# Mutations in a helical minibinder against a Prevotella anti-sigma factor antagonist

## The starting design at its site

The starting design is a 76-residue helical minibinder directed at an anti-sigma factor antagonist from an unclassified Prevotella, possibly a single domain of that protein. All structures and binding effects described here are computed; none is measured.

Target sequence: MDFEVYQIGEQLDSFNSQEVQDGIKAIMDKGSNVVIDMTACDYISSTGLRVLLYSKKVTAAKGLNLYLVGVRDKVKDVMEVTGFNTFFESFSTMEECMEKVKE

Starting binder sequence: SPNKKEKERLYKRLEELSQRFREILASGKSDDRKLKFEGADIFAEFMESGEPDDMPVERLRRLVNEFENVVSRLEQ

The binder lies across a mostly helical surface of the target. One part is basic, formed by Arg50, Lys56 and Lys57, and beside it is a hydrophobic patch of Leu53, Phe84 and Phe87, bordered by Thr82 and Gly83. Binder helix 2 makes most of the contacts: Lys36, Phe37, Ala40, Phe43, Ala44 and Met47 rest against the target, while Asp41 and Glu48 form salt bridges with target Arg50. Helix 1 adds Arg22 and Leu25.

Each mutant is built on, and compared with, the best design so far, called the working design. All mutations are in the binder.

## Helix 2 and the basic patch

What F37A and D41R together are predicted to do to binding is weaken it greatly. In the starting design, binder Phe37 lies against target Lys56, Lys57 and Phe87, and binder Asp41 pairs with target Arg50. Alanine removes the ring, and arginine puts a positive charge opposite another. Either could be responsible, and with no reliable pose for the mutant, its contacts cannot be read. Neither mutation is kept.

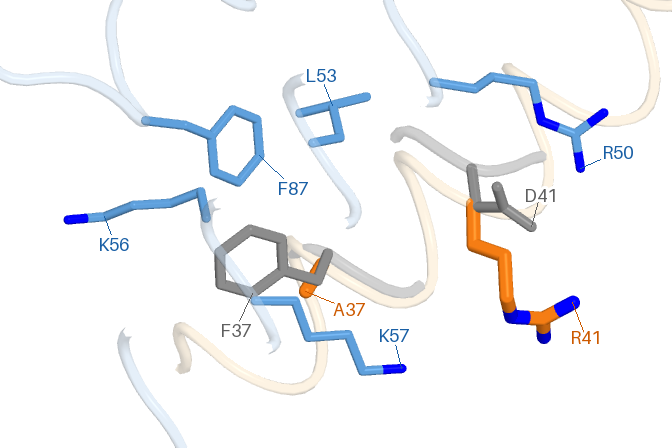
F37A and D41R, laid onto the earlier design's pose near target Arg50, Leu53, Lys56, Lys57 and Phe87, with old side chains in gray, new ones in orange and target residues in blue. Here and below, any dashes link polar atoms that lie close in one sampled model; the description keeps to bonds found in a majority of the models.

What happens to predicted binding with E48I is that it drops sharply. Binder Glu48 rests against target Arg50 and forms a salt bridge with it, which the uncharged isoleucine cannot do. The mutant has no dependable placement on the target, suggesting that this acid helps to fix the pose. Glu48 stays.

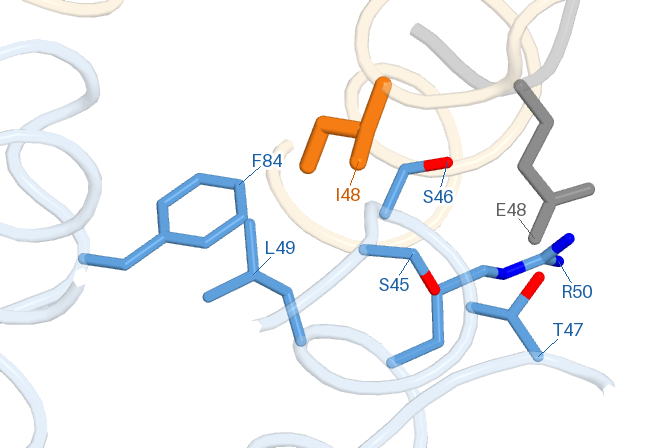
E48I, laid onto the earlier design's pose near target Ser46, Thr47, Leu49 and Arg50.

## The rim of the site

The predicted effect of S18A with R33Q on binding is positive. Binder Arg33 sits close to the like charge of target Lys56, whereas Gln33 is neutral and makes no lasting contact. Relief of that repulsion is a plausible reason for the gain. Binder position 18 is clear of the target before and after, but alanine favors helix formation and may also contribute. The pair becomes part of the working design.

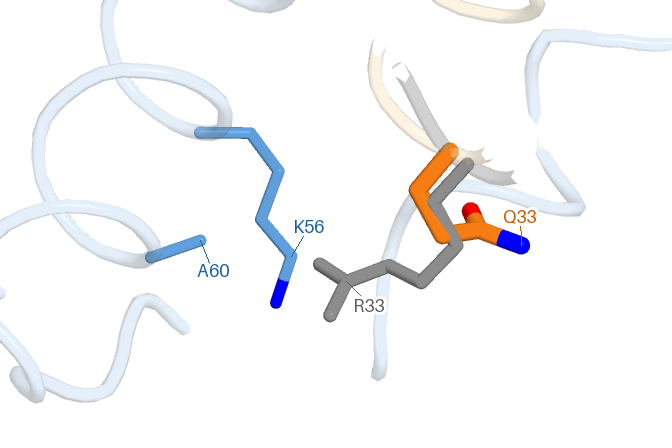
R33Q, shown with target Lys56 and Ala60.

With R22K and K34A, predicted binding improves. Lysine at binder position 22 leans on target Thr82 just as arginine does, and position 34 has no persistent contact as either lysine or alanine, so the contacts do not explain the gain. Removing a positive charge from a binder that faces a basic surface might help, but the mutations are not tested separately. Both are carried forward.

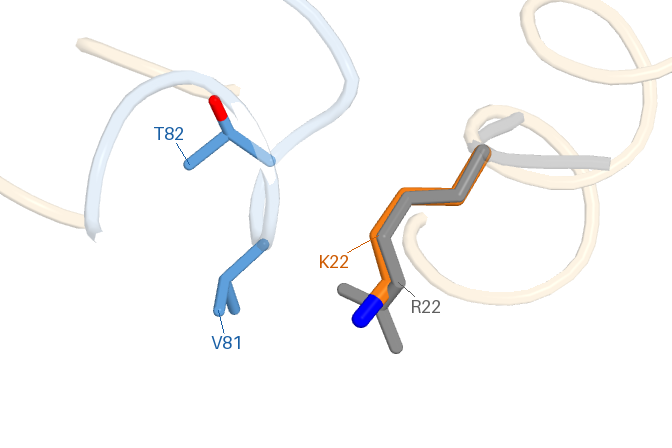
R22K, shown with target Val81 and Thr82.

S27T is predicted to leave binding about as it is. Neither serine nor threonine at this helix 1 position engages the target, so the added methyl group has no evident partner there. The working design retains Ser27.

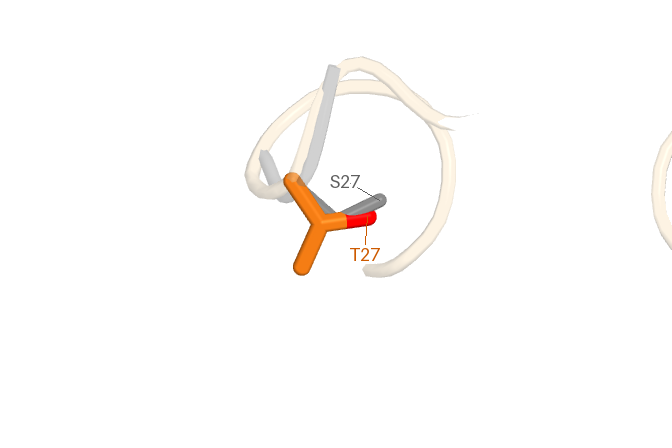
S27T, with no target residue near enough to be drawn.

## Around target Arg50 and Lys57

With D41E and F46L, predicted binding goes down. The acid at binder position 41 changes partners: aspartate pairs with target Arg50, but the longer glutamate pairs with target Lys57. Binder position 46 stays off the interface, although a smaller side chain could alter the binder's own packing. Binder Met47 gains contact with target Phe84, yet the net result is a loss that this mutant cannot assign to either mutation. Both are discarded.

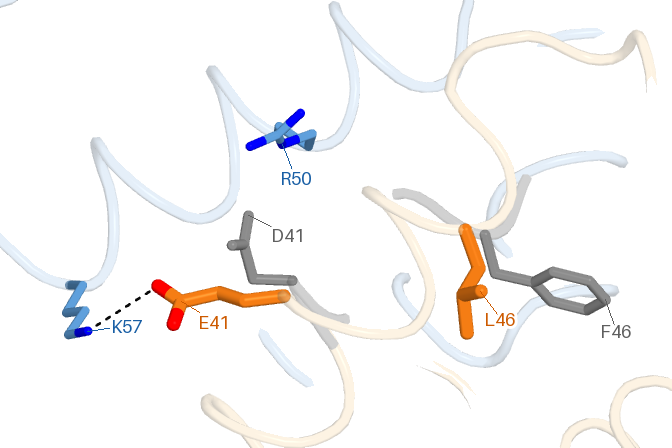
D41E and F46L, shown with target Arg50 and Lys57.

The computed effect of F37I with E48I on binding is strongly negative. Binder Ile37 still meets target Phe87 but no longer covers Lys56 and Lys57 as the phenylalanine ring does. In the current working design, binder Glu48 pairs with target Arg50, hydrogen-bonds to Thr47 and, through its own backbone, bonds to Ser46; Ile48 keeps none of this. Binder Glu45 picks up a salt bridge to Arg50, apparently without compensating. E48I alone is already very damaging in the starting design, so the share due to F37I is unknown. The pair is not adopted.

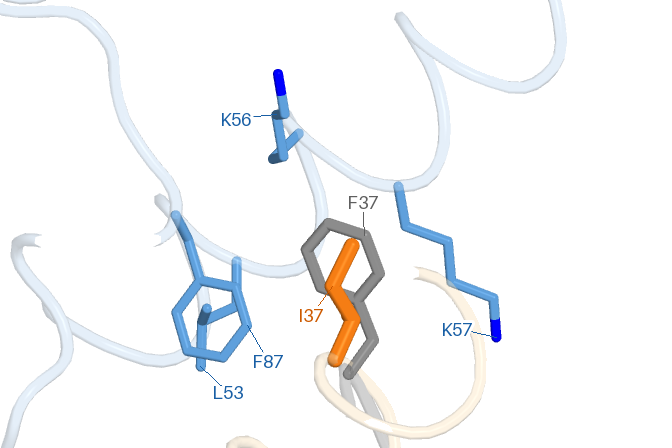
F37I, shown with target Leu53, Lys56, Lys57 and Phe87.

As for D54E, predicted binding is essentially unaffected. Binder position 54 lies in a loop that makes no stable contact with the target, and the exchange preserves its charge. Asp54 remains in place.

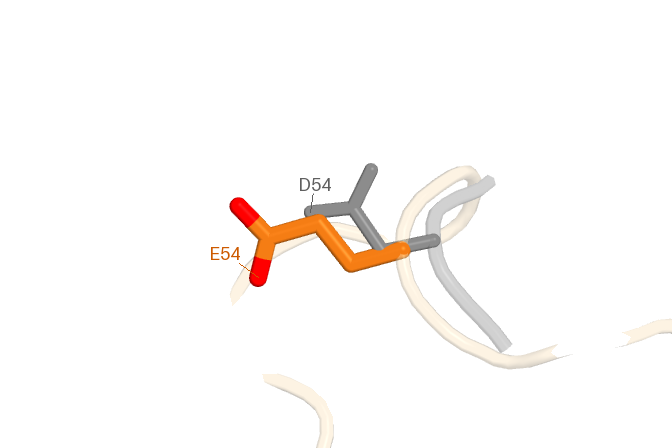
D54E, with no target residue within drawing range.

What D41E alone does to predicted binding is weaken it. Here binder Glu41 keeps the salt bridge to target Arg50 and also lies against that side chain, so no lost contact accounts for the decline. The extra methylene may make the pairing more flexible or less well aligned, which would fit the switch to target Lys57 seen alongside F46L. The working design keeps aspartate.

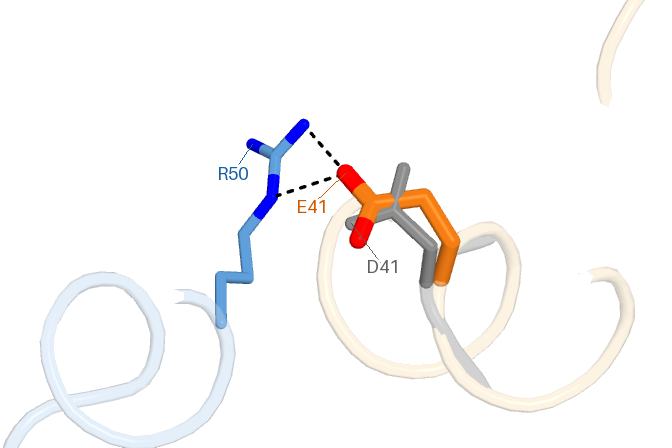
D41E, shown with target Arg50.

When F37I is combined with D41E, predicted binding falls. Binder Ile37 again touches only target Phe87, leaving the hydrocarbon stems of Lys56 and Lys57, and binder Glu41 again turns from target Arg50 to Lys57. A flat ring seems better shaped to span these residues than a short, branched chain. However, D41E is unfavorable by itself, so a separate cost of F37I is not established. Neither is retained.

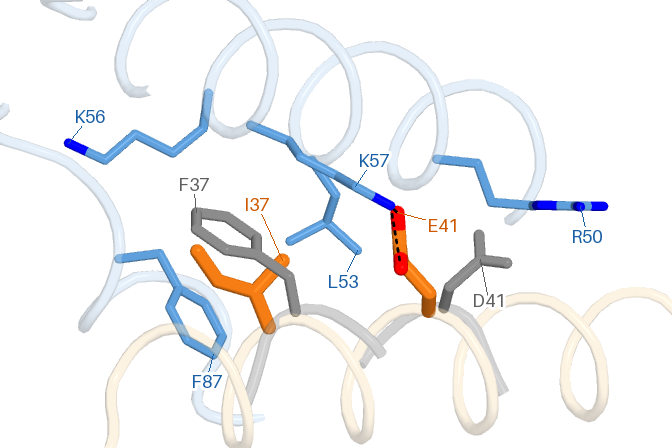
F37I and D41E, shown with target Arg50, Leu53, Lys56, Lys57 and Phe87.

The effect of E48K on predicted binding is large and negative. The bonds from binder Glu48 to target Ser46, Thr47 and Arg50 give way to a glancing contact between lysine and Ser46. Lysine is probably repelled by Arg50, but since neutral isoleucine also fares very poorly, loss of the carboxylate is the simpler shared explanation. Glu48 is again retained.

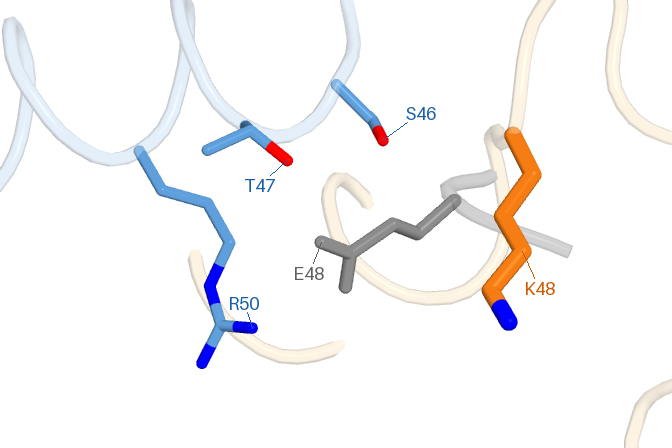
E48K, shown with target Ser46, Thr47 and Arg50.

## The hydrophobic patch and its surroundings

With L25Y and E45Y, predicted binding suffers severely. Binder Leu25 fits against target Gly83 and Phe87, while binder Glu45 only grazes target Arg50. Tyrosine may be too bulky for the first site, and at the second it removes a negative charge near the basic patch. No trustworthy pose emerges to distinguish these possibilities, and both mutations are dropped.

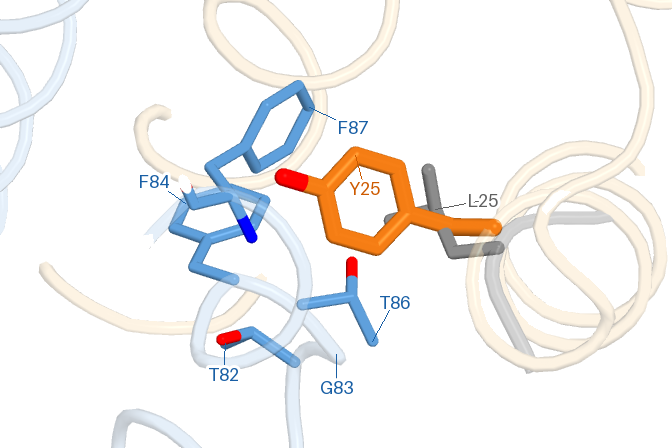
L25Y, laid onto the earlier design's pose near target Thr82, Gly83, Phe84, Thr86 and Phe87.

L60Y is predicted to strengthen binding. Position 60 is in binder helix 3, and neither leucine nor tyrosine there makes sustained contact with the target. The interface therefore offers no explanation, although an effect on the packing of the binder's own helices is conceivable. Tyr60 joins the working design.

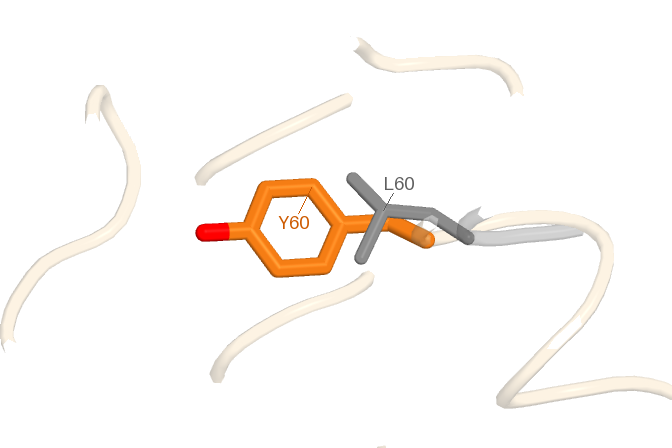
L60Y, with no target residue close enough to appear.

What happens with A40Y is that predicted binding drops steeply. Binder Ala40 sits directly on the hydrophobic patch, touching target Leu53, Phe84 and Phe87, and the tyrosine mutant cannot be placed with any certainty. The likely reason is steric: a methyl group lets helix 2 lie close to the target, whereas a large ring would push it away. Ala40 stays.

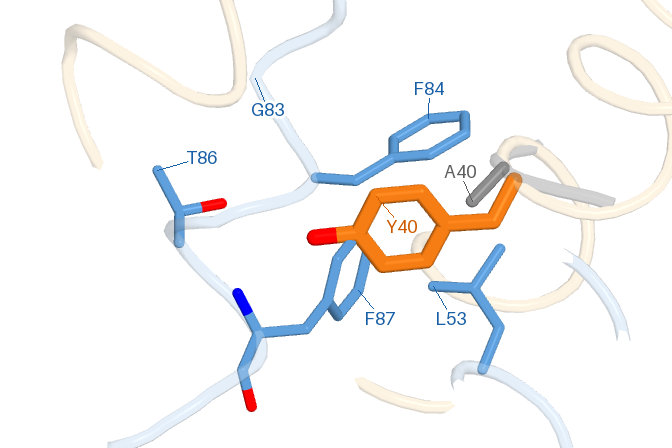
A40Y, laid onto the earlier design's pose near target Leu53, Phe84 and Phe87.

The predicted effect of A26V on binding is favorable. Binder Ala26 makes no consistent contact, while valine just reaches target Gly83 and Thr86. Binder Lys22 also gains contact with target Val81. A modest increase in bulk appears to extend helix 1's hold on the edge of the patch, though the valine's own contacts are light. The mutation is carried forward.

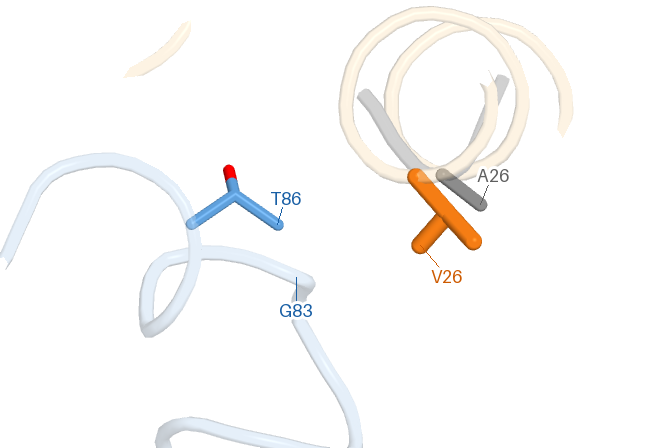
A26V, shown with target Gly83 and Thr86.

In the case of L25V with A44E, predicted binding suffers greatly. Binder Leu25 now lies on target Gly83, Phe84 and Phe87; the shorter valine keeps Phe87 and meets Thr86 but loses the others. Binder Ala44 rests on target Arg50 and Phe84, and glutamate additionally presses against Leu49 and Leu53 without forming a salt bridge to Arg50. Binder Met47 also loses its contact with target Leu49. Burying an unpaired charge is probably costly, but the shortened side chain at position 25 could matter too. Neither mutation is kept.

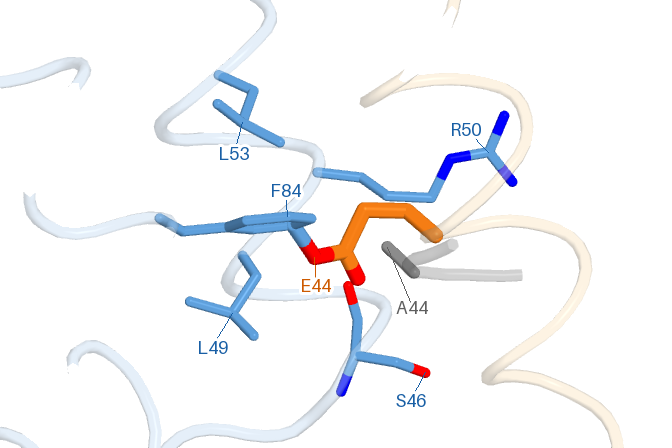
A44E, shown with target Ser46, Leu49, Arg50, Leu53 and Phe84.

What E45F and E48D are predicted to do to binding is weaken it. Phenylalanine at binder position 45 lies against target Arg50, which glutamate only brushes. Binder Asp48 keeps its charge but gives up the salt bridge to Arg50, instead hydrogen-bonding to the backbone and side chain of target Ser46. Binder Met47 and the backbone of Ala44 also engage Ser46. These gains seem not to repay the lost bridge, although removal of the Glu45 charge may contribute. The working design is unchanged.

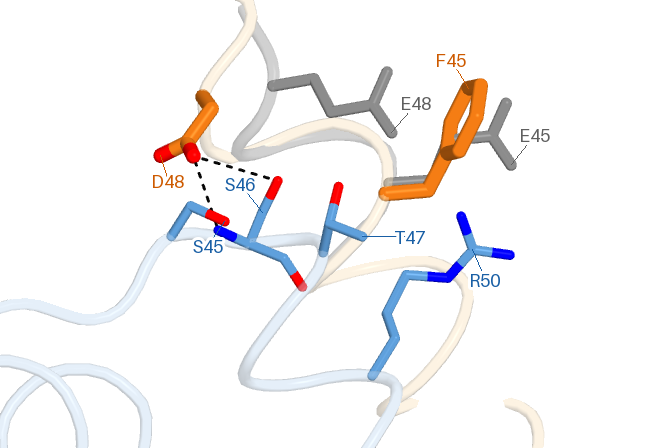
E48D and E45F, shown with target Ser45, Ser46, Thr47 and Arg50.

With L25A and K36Q, predicted binding goes down sharply. Binder Ala25 only skims target Gly83 and Thr86, abandoning the aromatic rings of Phe84 and Phe87 that leucine covers. Binder Gln36 stays against Phe87 as lysine does, and binder Phe21 gains contact with the same ring. The contacts point to the loss of leucine as the likelier cause, but neither mutation is isolated. Both are discarded.

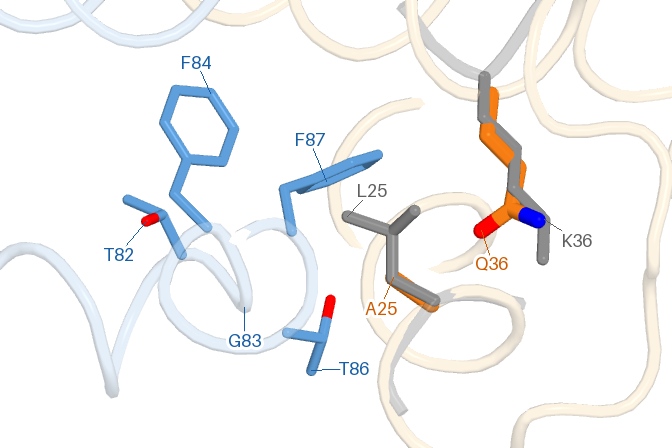
L25A and K36Q, shown with target Thr82, Gly83, Phe84, Thr86 and Phe87.

## The final interface

The best design overall carries S18A, R22K, A26V, R33Q, K34A and L60Y. It is predicted to bind far better than the starting design, and its interface is modelled with confidence.

Final binder sequence: SPNKKEKERLYKRLEELAQRFKEILVSGKSDDQALKFEGADIFAEFMESGEPDDMPVERYRRLVNEFENVVSRLEQ

The central contact residues are those of the starting design, and the accepted mutations lie at the rim or away from the target. Binder Lys22 now rests on target Val81 and Thr82 and hydrogen-bonds to the Val81 backbone.

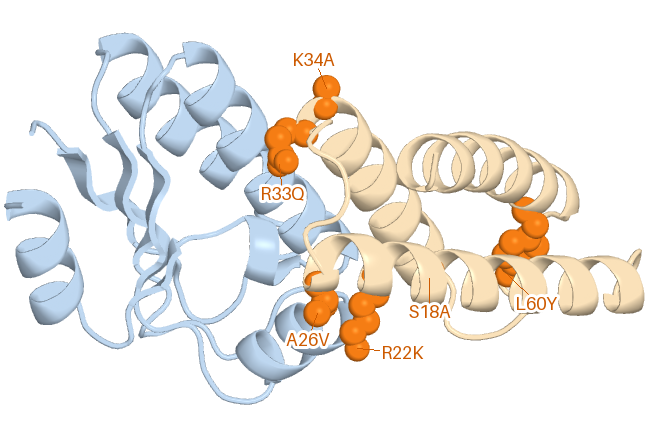
The whole final complex, with the target in pale blue, the binder in pale orange and side chains that differ from the start as orange spheres.

## What the target asks of a binder

The predictions favor a close-fitting nonpolar face over target Leu53, Phe84 and Phe87. Binder position 40 should stay small, and probably position 44 as well. Leucine appears to suit position 25 and phenylalanine position 37, although their replacements are tested only in pairs. Binder Lys36, Phe43 and Met47 complete this face, the last two without being varied.

Opposite target Arg50, the predictions favor acids of particular lengths: aspartate at binder position 41 and glutamate at 48. At the rim they favor valine at 26 and, as members of paired changes, lysine at 22 and a neutral residue at 33. Tyrosine at 60 is favored for reasons the contacts do not reveal.

The predictions argue against bulk at position 40, a longer acid at 41 and loss of the acid at 48. Less directly, they also disfavor a buried charge at 44 and positive side chains facing the target's basic patch.